# Side chains at the interface of a minibinder and a YceI-like protein

The starting design is a helical minibinder of 69 residues. Its target is a lipid/polyisoprenoid-binding YceI-like domain-containing protein from Betaproteobacteria.

Target sequence: MRPGHASGCVRQTGRWPGVVLALLLPGALPAVAAPERFTVDPTHTFPQFEVSHLGFSLQRGRFNQTRGSVLLDREARRGEVAITIDAASVDTGLEALEKVLRGDDFFQVERYPTLTFRSRQLYFRDDLPVGLEGDLTLRGVTRPVSLIITQFRCGTQPLTRQTVCGANVRGSLRRSDFGMNAFLPFVGDEVALEIQIEATRDPAP

Starting design: MLNASPGERERLRRMFRRQSTDFLEREMRKPGADPDDLEETVFAALGPGTEFDDVLLDVIESVARKYRR

Predicted complex (target, then binder):
């Protein structure tokens, strides 16, 4: 927040024998409550997913290349989140599985190179973001998703001295809602989301 | 864990065989597909440690034989 010098004064009328009343509103200049813009840090932002494999285990993957922006106005309890994920960056630790996941039966990355998320509504408790809803586009299909922010913290990054906000985010979706039906029910339909995200405040214009 | 009856387990095995066969047939129609790579590509991704591993291995062998000819 960069408050300007507050200057509110009543100007005296000094030269007139009649009454000249300058109507100046008393008071403090309003604080400028502008949204702050943040750029997502792709080196500390990795959307993760978990899916059941035949009921024996939960299998996990993540995406290694994510970008985006956040507008956040904690005083007004508003914000906007826009995220783009490179689908080809899927990482399970096993190249054979990653190749299958990039293919036509799963993410179909040659046709749909990105996943995108656009928030519709952020939810706050006091000035703390605690959740959001928005639209996820995956395989060219757009569906609403609801996400819970389980941890949110802003502070000064000690190495760069920049303001950073970080969050842990959870949610779920059904992959069949996006046309990803391969191997149901043997690879589960419910996909748990676990997302860590960090974003750095942009310089003021 | 599947707690299916014997009849349900047999249906699941047939369903898994059909889906695996269809998937591998689609993979074999892609440019550069090599039938000798099916076990590495698919079994590593979808197999081992499942109760359907025997079905998957049988499907891999069957599809690979078809496309080597």
């Amino acid at each position: 927040m960069r408050p300007g010098h507050a200057s509110g004064c009543v100007r005296q009328t000094g030269r007139w024998p009649g009454v000249v009343l300058a109507l100046l509103l008393p008071g403090a200049l309003p604080a400028v409550a502008a949204p702050e813009r943040f750029t997502v840090d792709p080196t500390h932002t990795f959307p993760q997913f978990e899916v059941s494999h035949l009921g024996f285990s939960l299998q996990r993957g993540r995406f290694n290349q994510t970008r985006g922006s956040v507008l956040l106005d904690r005083e007004a309890r508003r914000g906007e989140v826009a995220i783009t994920i490179d689908a080809a960056s899927v990482d399970t630790g096993l190249e054979a599985l990653e190749k299958v996941l990039r293919g036509d039966d799963f993410f179909q990355v040659e046709r749909y190179p990105t996943l995108t998320f656009r928030s519709r509504q952020l939810y706050f408790r006091d000035d703390l973001p605690v959740g959001l809803e928005g639209d996820l586009t995956l395989r060219g299909v757009t569906r609403p998703v609801s996400l819970i922010i389980t941890q949110f913290r802003c502070g000064t990054q000690p190495l760069t001295r920049q303001t950073v906000c970080g969050a842990n985010v959870r949610g779920s979706l059904r992959r069949s809602d996006f046309g990803m039906n391969a191997f149901l029910p043997f690879v589960g339909d419910e996909v748990a989301l676990e997302i860590q995200i960090e974003a750095t405040r942009d310089p003021a214009p | 864990m599947l707690n299916a009856s014997p009849g349900e387990r047999e249906r699941l095995r047939r369903m898994f065989r059909r889906q695996s066969t269809d998937f591998l047939e689609r993979e074999m129609r892609k440019p550069g597909a090599d039938p000798d790579d099916l076990e590495e590509t698919v079994f590593a991704a979808l197999g081992p440690g499942t109760e359907f591993d025997d079905v998957l291995l049988d499907v891999i062998e069957s599809v690979a034989r078809k496309y080597r000819r």

The binder's first helix lies along the target loop carrying F183 and F186 and extends to target V100 and D105. Its second helix meets target H53, L97 and F183, while the following loop and third helix reach target L54, F56 and F186.

Every structure and binding outcome here is a prediction from a modeled interface, not a measurement. Each candidate makes replacements in the binder and is compared with its parent, the best design so far.

## 1. M15->W/Q19->F

In the first helix, M15 rests against target F186, while Q19 touches target F183 and hydrogen-bonds to the backbone of F183 and L184. Predicted binding is diminished by these replacements.

The candidate cannot be placed reliably on the target. Phenylalanine's side chain cannot form glutamine's hydrogen bonds, a plausible cause, though the bulky tryptophan may contribute.

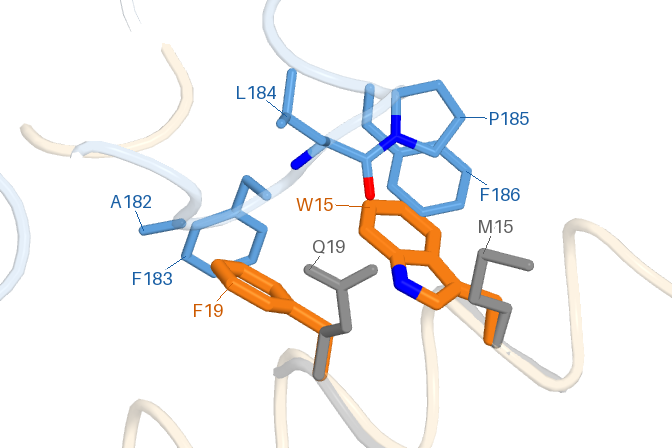
M15->W/Q19->F laid onto the parent's pose near target F183, L184 and F186, with old side chains gray, new ones orange and target residues blue. The close-ups each come from a single predicted structure, whose polar contacts are dashed; only those that persist from model to model count as bonds in the text.

## 2. F16->L/Q19->L

Binder F16, also in the first helix, lies against target F183 and F186, near the backbone bonds made by Q19. This candidate is predicted to underperform the parent.

No dependable binding arrangement emerges. Losing the glutamine amide is again a reasonable suspect, but its effect cannot be separated from losing the ring at 16.

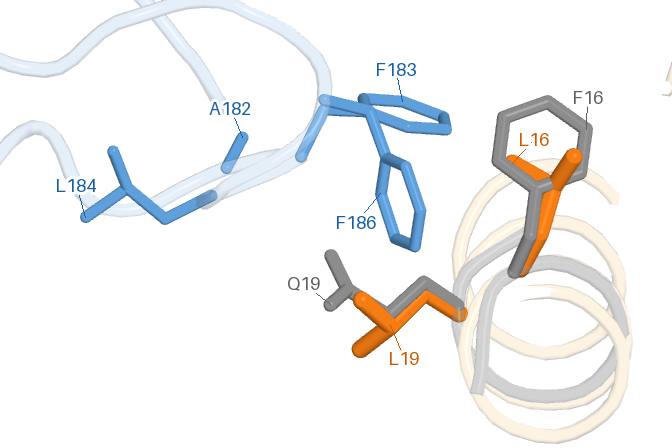
F16->L/Q19->L overlaid on the parent's pose, beside target F183, L184 and F186.

## 3. A45->L

A45, in the second helix, touches only target L97. Compared with the parent, the replacement is predicted to enhance affinity, and it is carried forward.

Leucine reaches target L97, V100, F106 and F183, and its backbone hydrogen-bonds to target H53. Binder A44 also picks up target L97. The larger side chain probably fills a hydrophobic hollow that alanine leaves mostly empty.

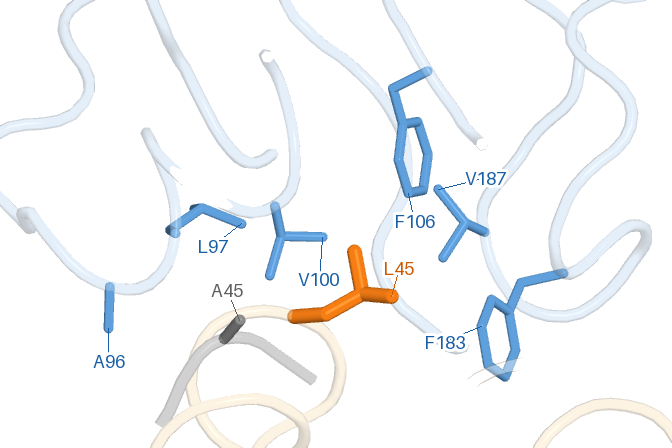
A45->L among target L97, V100, F106 and F183.

## 4. R26->M/A44->E/L46->V

R26, in the first helix, forms a salt bridge with target D105. In the second, A44 touches target A96 and L97, while L46 meets target F183 and makes a backbone hydrogen bond to target H53. The variant is expected to be far less able to bind.

Its placement is uncertain. Methionine cannot keep the salt bridge, glutamate brings charge to a nonpolar patch, and valine has less reach than leucine. Any of these could matter.

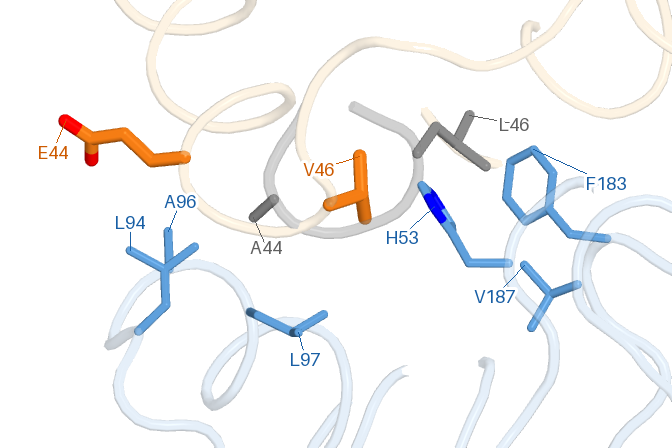
A44->E/L46->V laid onto the parent's pose near target H53, A96, L97 and F183.

## 5. E27->W/L46->F

E27, in the first helix, holds its negative charge near the similarly charged target D105, and L46 contacts target H53 and F183. Predicted binding is greatly enhanced, and both replacements enter the parent.

W27 lies against target K99 and V100. F46 gives up the backbone bond but contacts target L54, F183 and V187, and binder F52 gains target L54. Relief of charge repulsion and broader nonpolar contact are both plausible causes, which this pair does not separate.

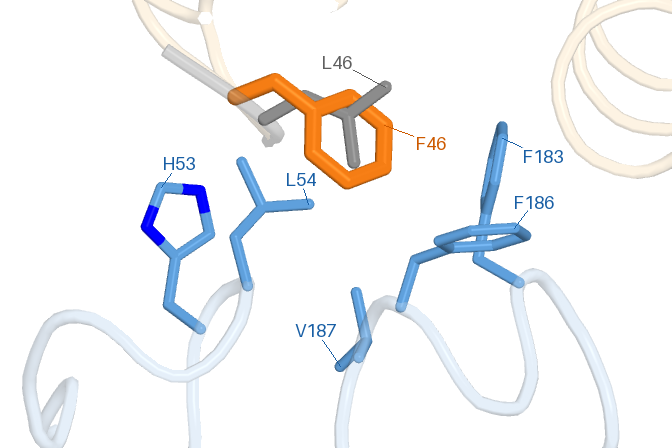
L46->F with target H53, L54, F183, F186 and V187.

## 6. W27->E/L45->A/V55->I

W27 covers target K99 and V100, L45 sits among target L97, V100, F106 and F183, and V55, in the third helix, has no persistent target contact. The modeled binder falls far short of the parent.

E27 again approaches target D105. A45 keeps only the backbone bond to target H53, and binder F46 loses target L54 and V187. Since I55 makes no lasting contact either, renewed repulsion and lost packing are the likelier explanations.

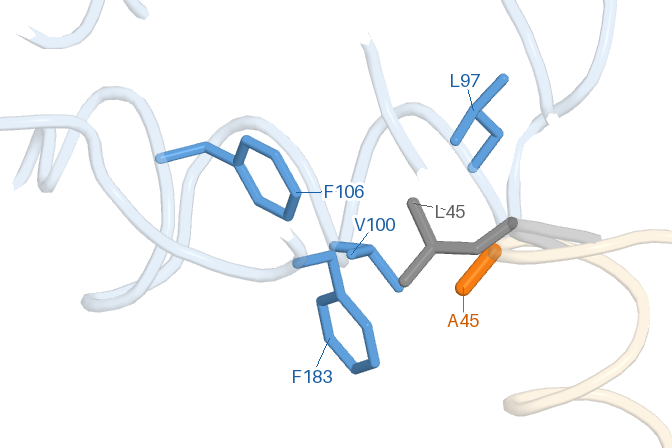
L45->A facing target L97, V100, F106 and F183.

## 7. Q19->K/F23->L/R26->T

Along the first helix, Q19 bonds to the target backbone, F23 touches target V100, D105 and F183, and R26 pairs with D105. Together these replacements are predicted to reduce affinity sharply.

There is no trustworthy model of the new contacts. An amide, an aromatic ring and a salt bridge disappear together, so the loss may be shared among them.

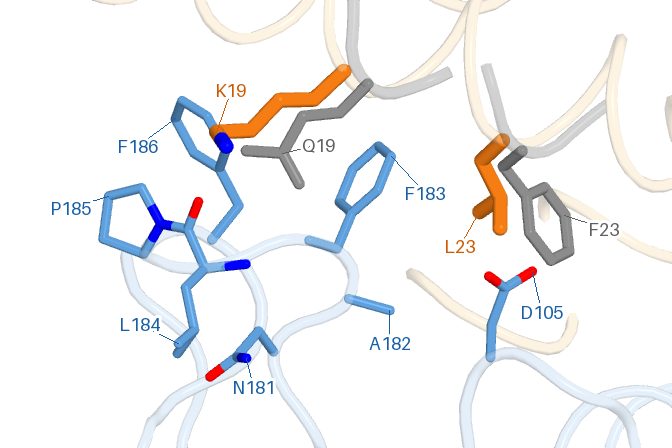
Q19->K/F23->L near target D105, F183, L184 and F186.

## 8. M15->E/F16->M/F52->Y

M15 and F16 in the first helix and F52 in the third all touch target F186. F16 also meets target F183, and F52 meets target L54. The variant is expected to be better able to bind, and it becomes the parent.

Each new side chain keeps its predecessor's partners. Elsewhere, binder S20 gains target F183 and binder F46 gains target F186, while binder T50 loses target F56. Flexible methionine may let the helices settle differently around the target loop, but no single replacement can be credited.

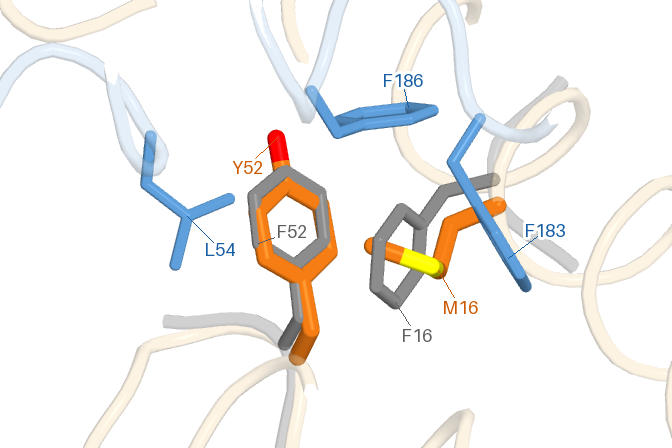
F16->M/F52->Y around target L54, F183 and F186.

## 9. A44->I

The methyl group of A44 lies against A96 and L97 on a target helix. Computed binding is greatly diminished by this replacement.

Isoleucine keeps those partners and adds target L94. However, binder W27, E40 and L45 lose target K99, A96 and L97, respectively. The branched side chain probably wedges the surfaces apart, so a local gain in contact comes at a wider cost.

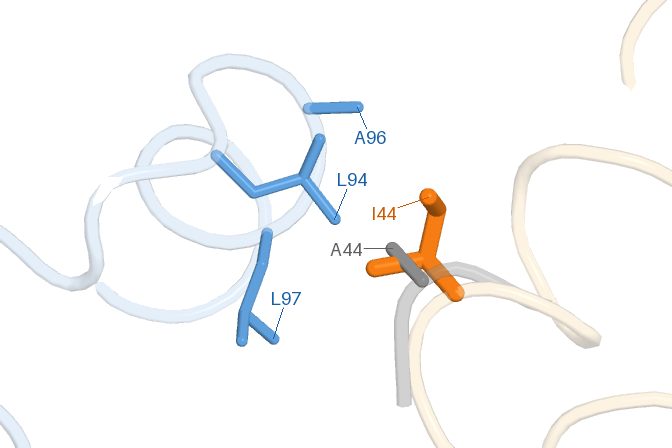
A44->I against target L94, A96 and L97.

## 10. M16->V/A44->W

M16 touches target F183 and F186, and A44 faces target A96 and L97. This candidate is predicted to underperform the parent by a wide margin.

Modeling yields no convincing complex. Crowding at 44 would agree with the isoleucine result, although valine at 16 is also shorter than methionine and less suited to a helix.

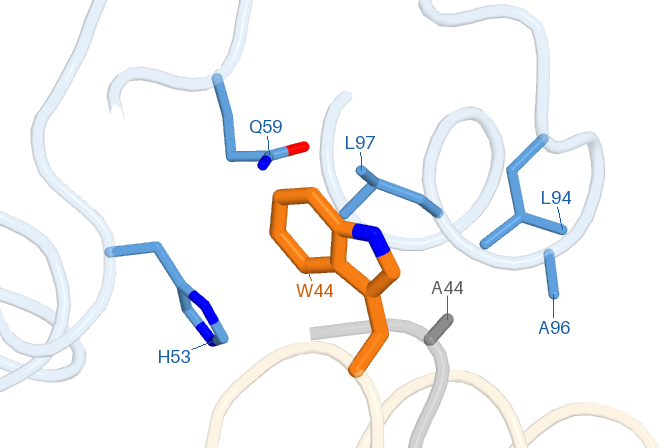
A44->W superimposed on the parent's pose near target L94, A96 and L97.

## 11. F46->L

F46, in the second helix, now contacts target L54, F183, F186 and V187. Returning it to leucine is predicted to roughly preserve affinity, and the parent keeps phenylalanine.

Of those partners L46 retains only F183, but it recovers the backbone bond to target H53, and binder L45 reaches target V187. These gains may compensate. The result hints that the improvement in candidate 5 owes much to position 27, though the surrounding sequence differs.

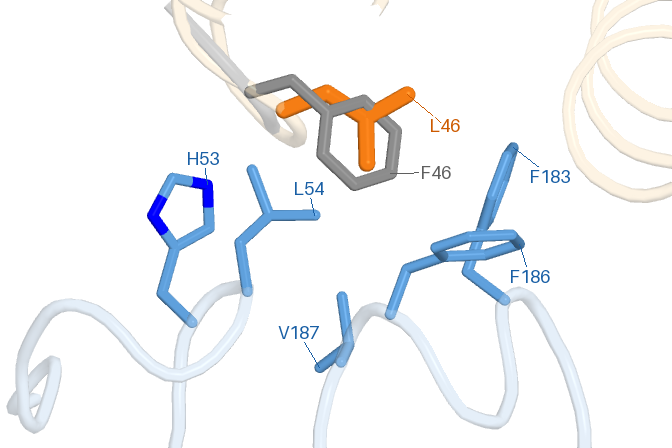
F46->L beside target H53, L54, F183, F186 and V187.

## 12. F23->V/L45->S/F46->Q

F23, L45 and F46 converge on target F183 from the first and second helices, and between them also cover target residues including L54, L97 and V100. The variant is expected to be much less able to bind.

Its position on the target is unresolved. Shrinking one side chain and making the others polar probably dismantles the hydrophobic center of the interface.

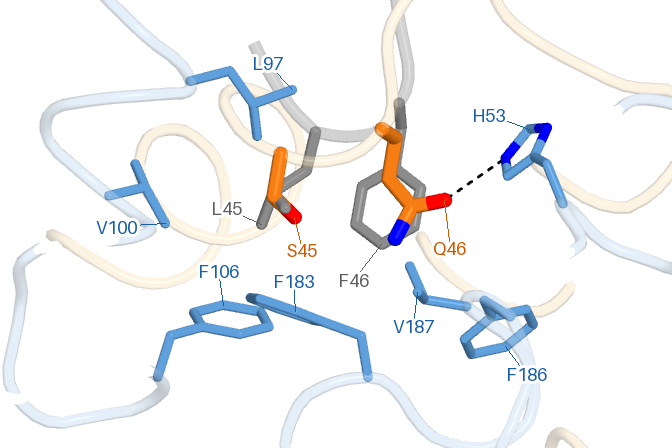
L45->S/F46->Q with target L97, V100, F106, F183 and V187.

## 13. L12->V

L12, in the first helix, leans on target P185 and F186. Predicted binding is diminished by the replacement.

Valine retains F186 but misses P185, while binder F46 gains a backbone bond to target H53. Leucine's extra length appears useful for covering this edge of the target loop.

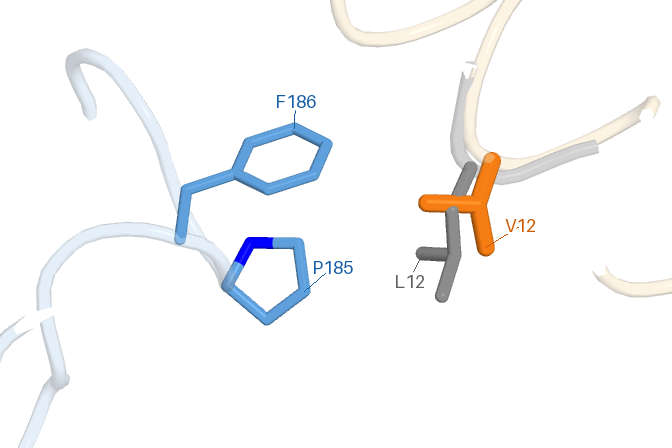
L12->V next to target P185 and F186.

## 14. W27->Q

W27 lays its ring against target K99 and V100. The modeled binder performs about like the parent, which keeps tryptophan.

Glutamine loses those contacts and only grazes target D105, so the ring's packing seems dispensable. Tryptophan and glutamine are both uncharged, which suggests that what matters here is avoiding a negative charge beside D105.

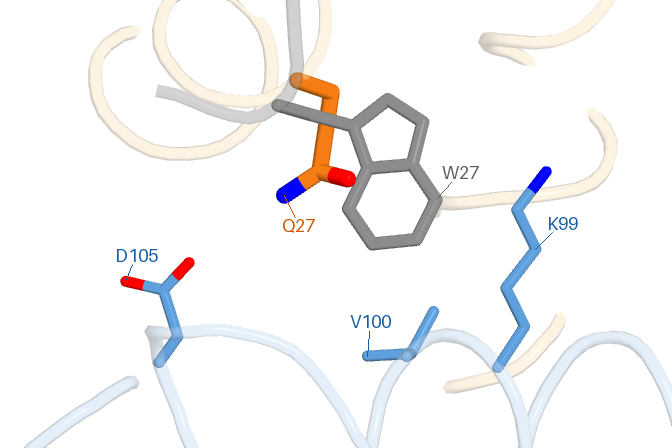
W27->Q near target K99, V100 and D105.

## 15. G7->S/M16->F/F46->L

G7, early in the first helix, makes no regular target contact. M16 touches target F183 and F186, as does F46, which also reaches target L54 and V187. The combination is predicted to reduce affinity greatly and is not kept.

S7 has no steady partner, F16 touches only target F186, and L46 contacts target F183 and bonds through its backbone to target H53. Binder S20 loses target F183, while binder T50 gains target L54. Because F46->L alone changes little, the ring at 16 may disturb the fit around F183, perhaps jointly with leucine. An effect of serine is not excluded.

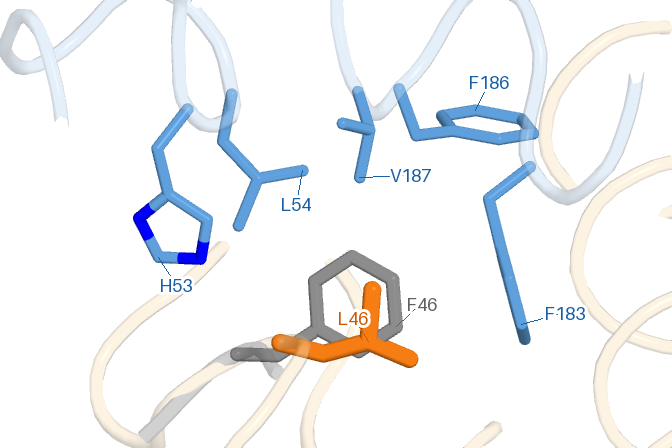
F46->L in this candidate, with target H53, L54, F183, F186 and V187.

## What this target wants from a binder

The best design overall is candidate 8, which carries M15->E/F16->M/E27->W/A45->L/L46->F/F52->Y. It has a confidently modeled interface and is predicted to bind far better than the start.

Final design: MLNASPGERERLRREMRRQSTDFLERWMRKPGADPDDLEETVFALFGPGTEYDDVLLDVIESVARKYRR

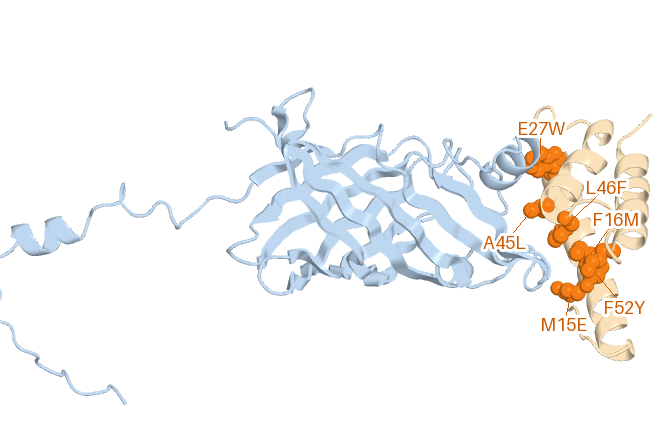
The final complex, with the target pale blue, the binder pale orange and side chains that differ from the start as orange spheres.

The predictions favor a close hydrophobic fit around target F183 and F186. The clearest evidence supports leucine at binder position 45, reaching toward target L97, V100 and F106, and leucine at 12, reaching target P185. Position 46 accepts phenylalanine or leucine, while binder E15, M16 and Y52 are favored as a group.

They also favor keeping binder Q19 for hydrogen bonds to the target backbone, F23 for aromatic packing and R26 for its salt bridge, although these are only ever replaced alongside other residues. Position 27 suits an uncharged side chain, whether tryptophan or glutamine.

The features to avoid appear to be negative charge beside target D105, small or polar side chains in the hydrophobic center, and bulk at binder position 44, where alanine seems to let its neighbors reach the target.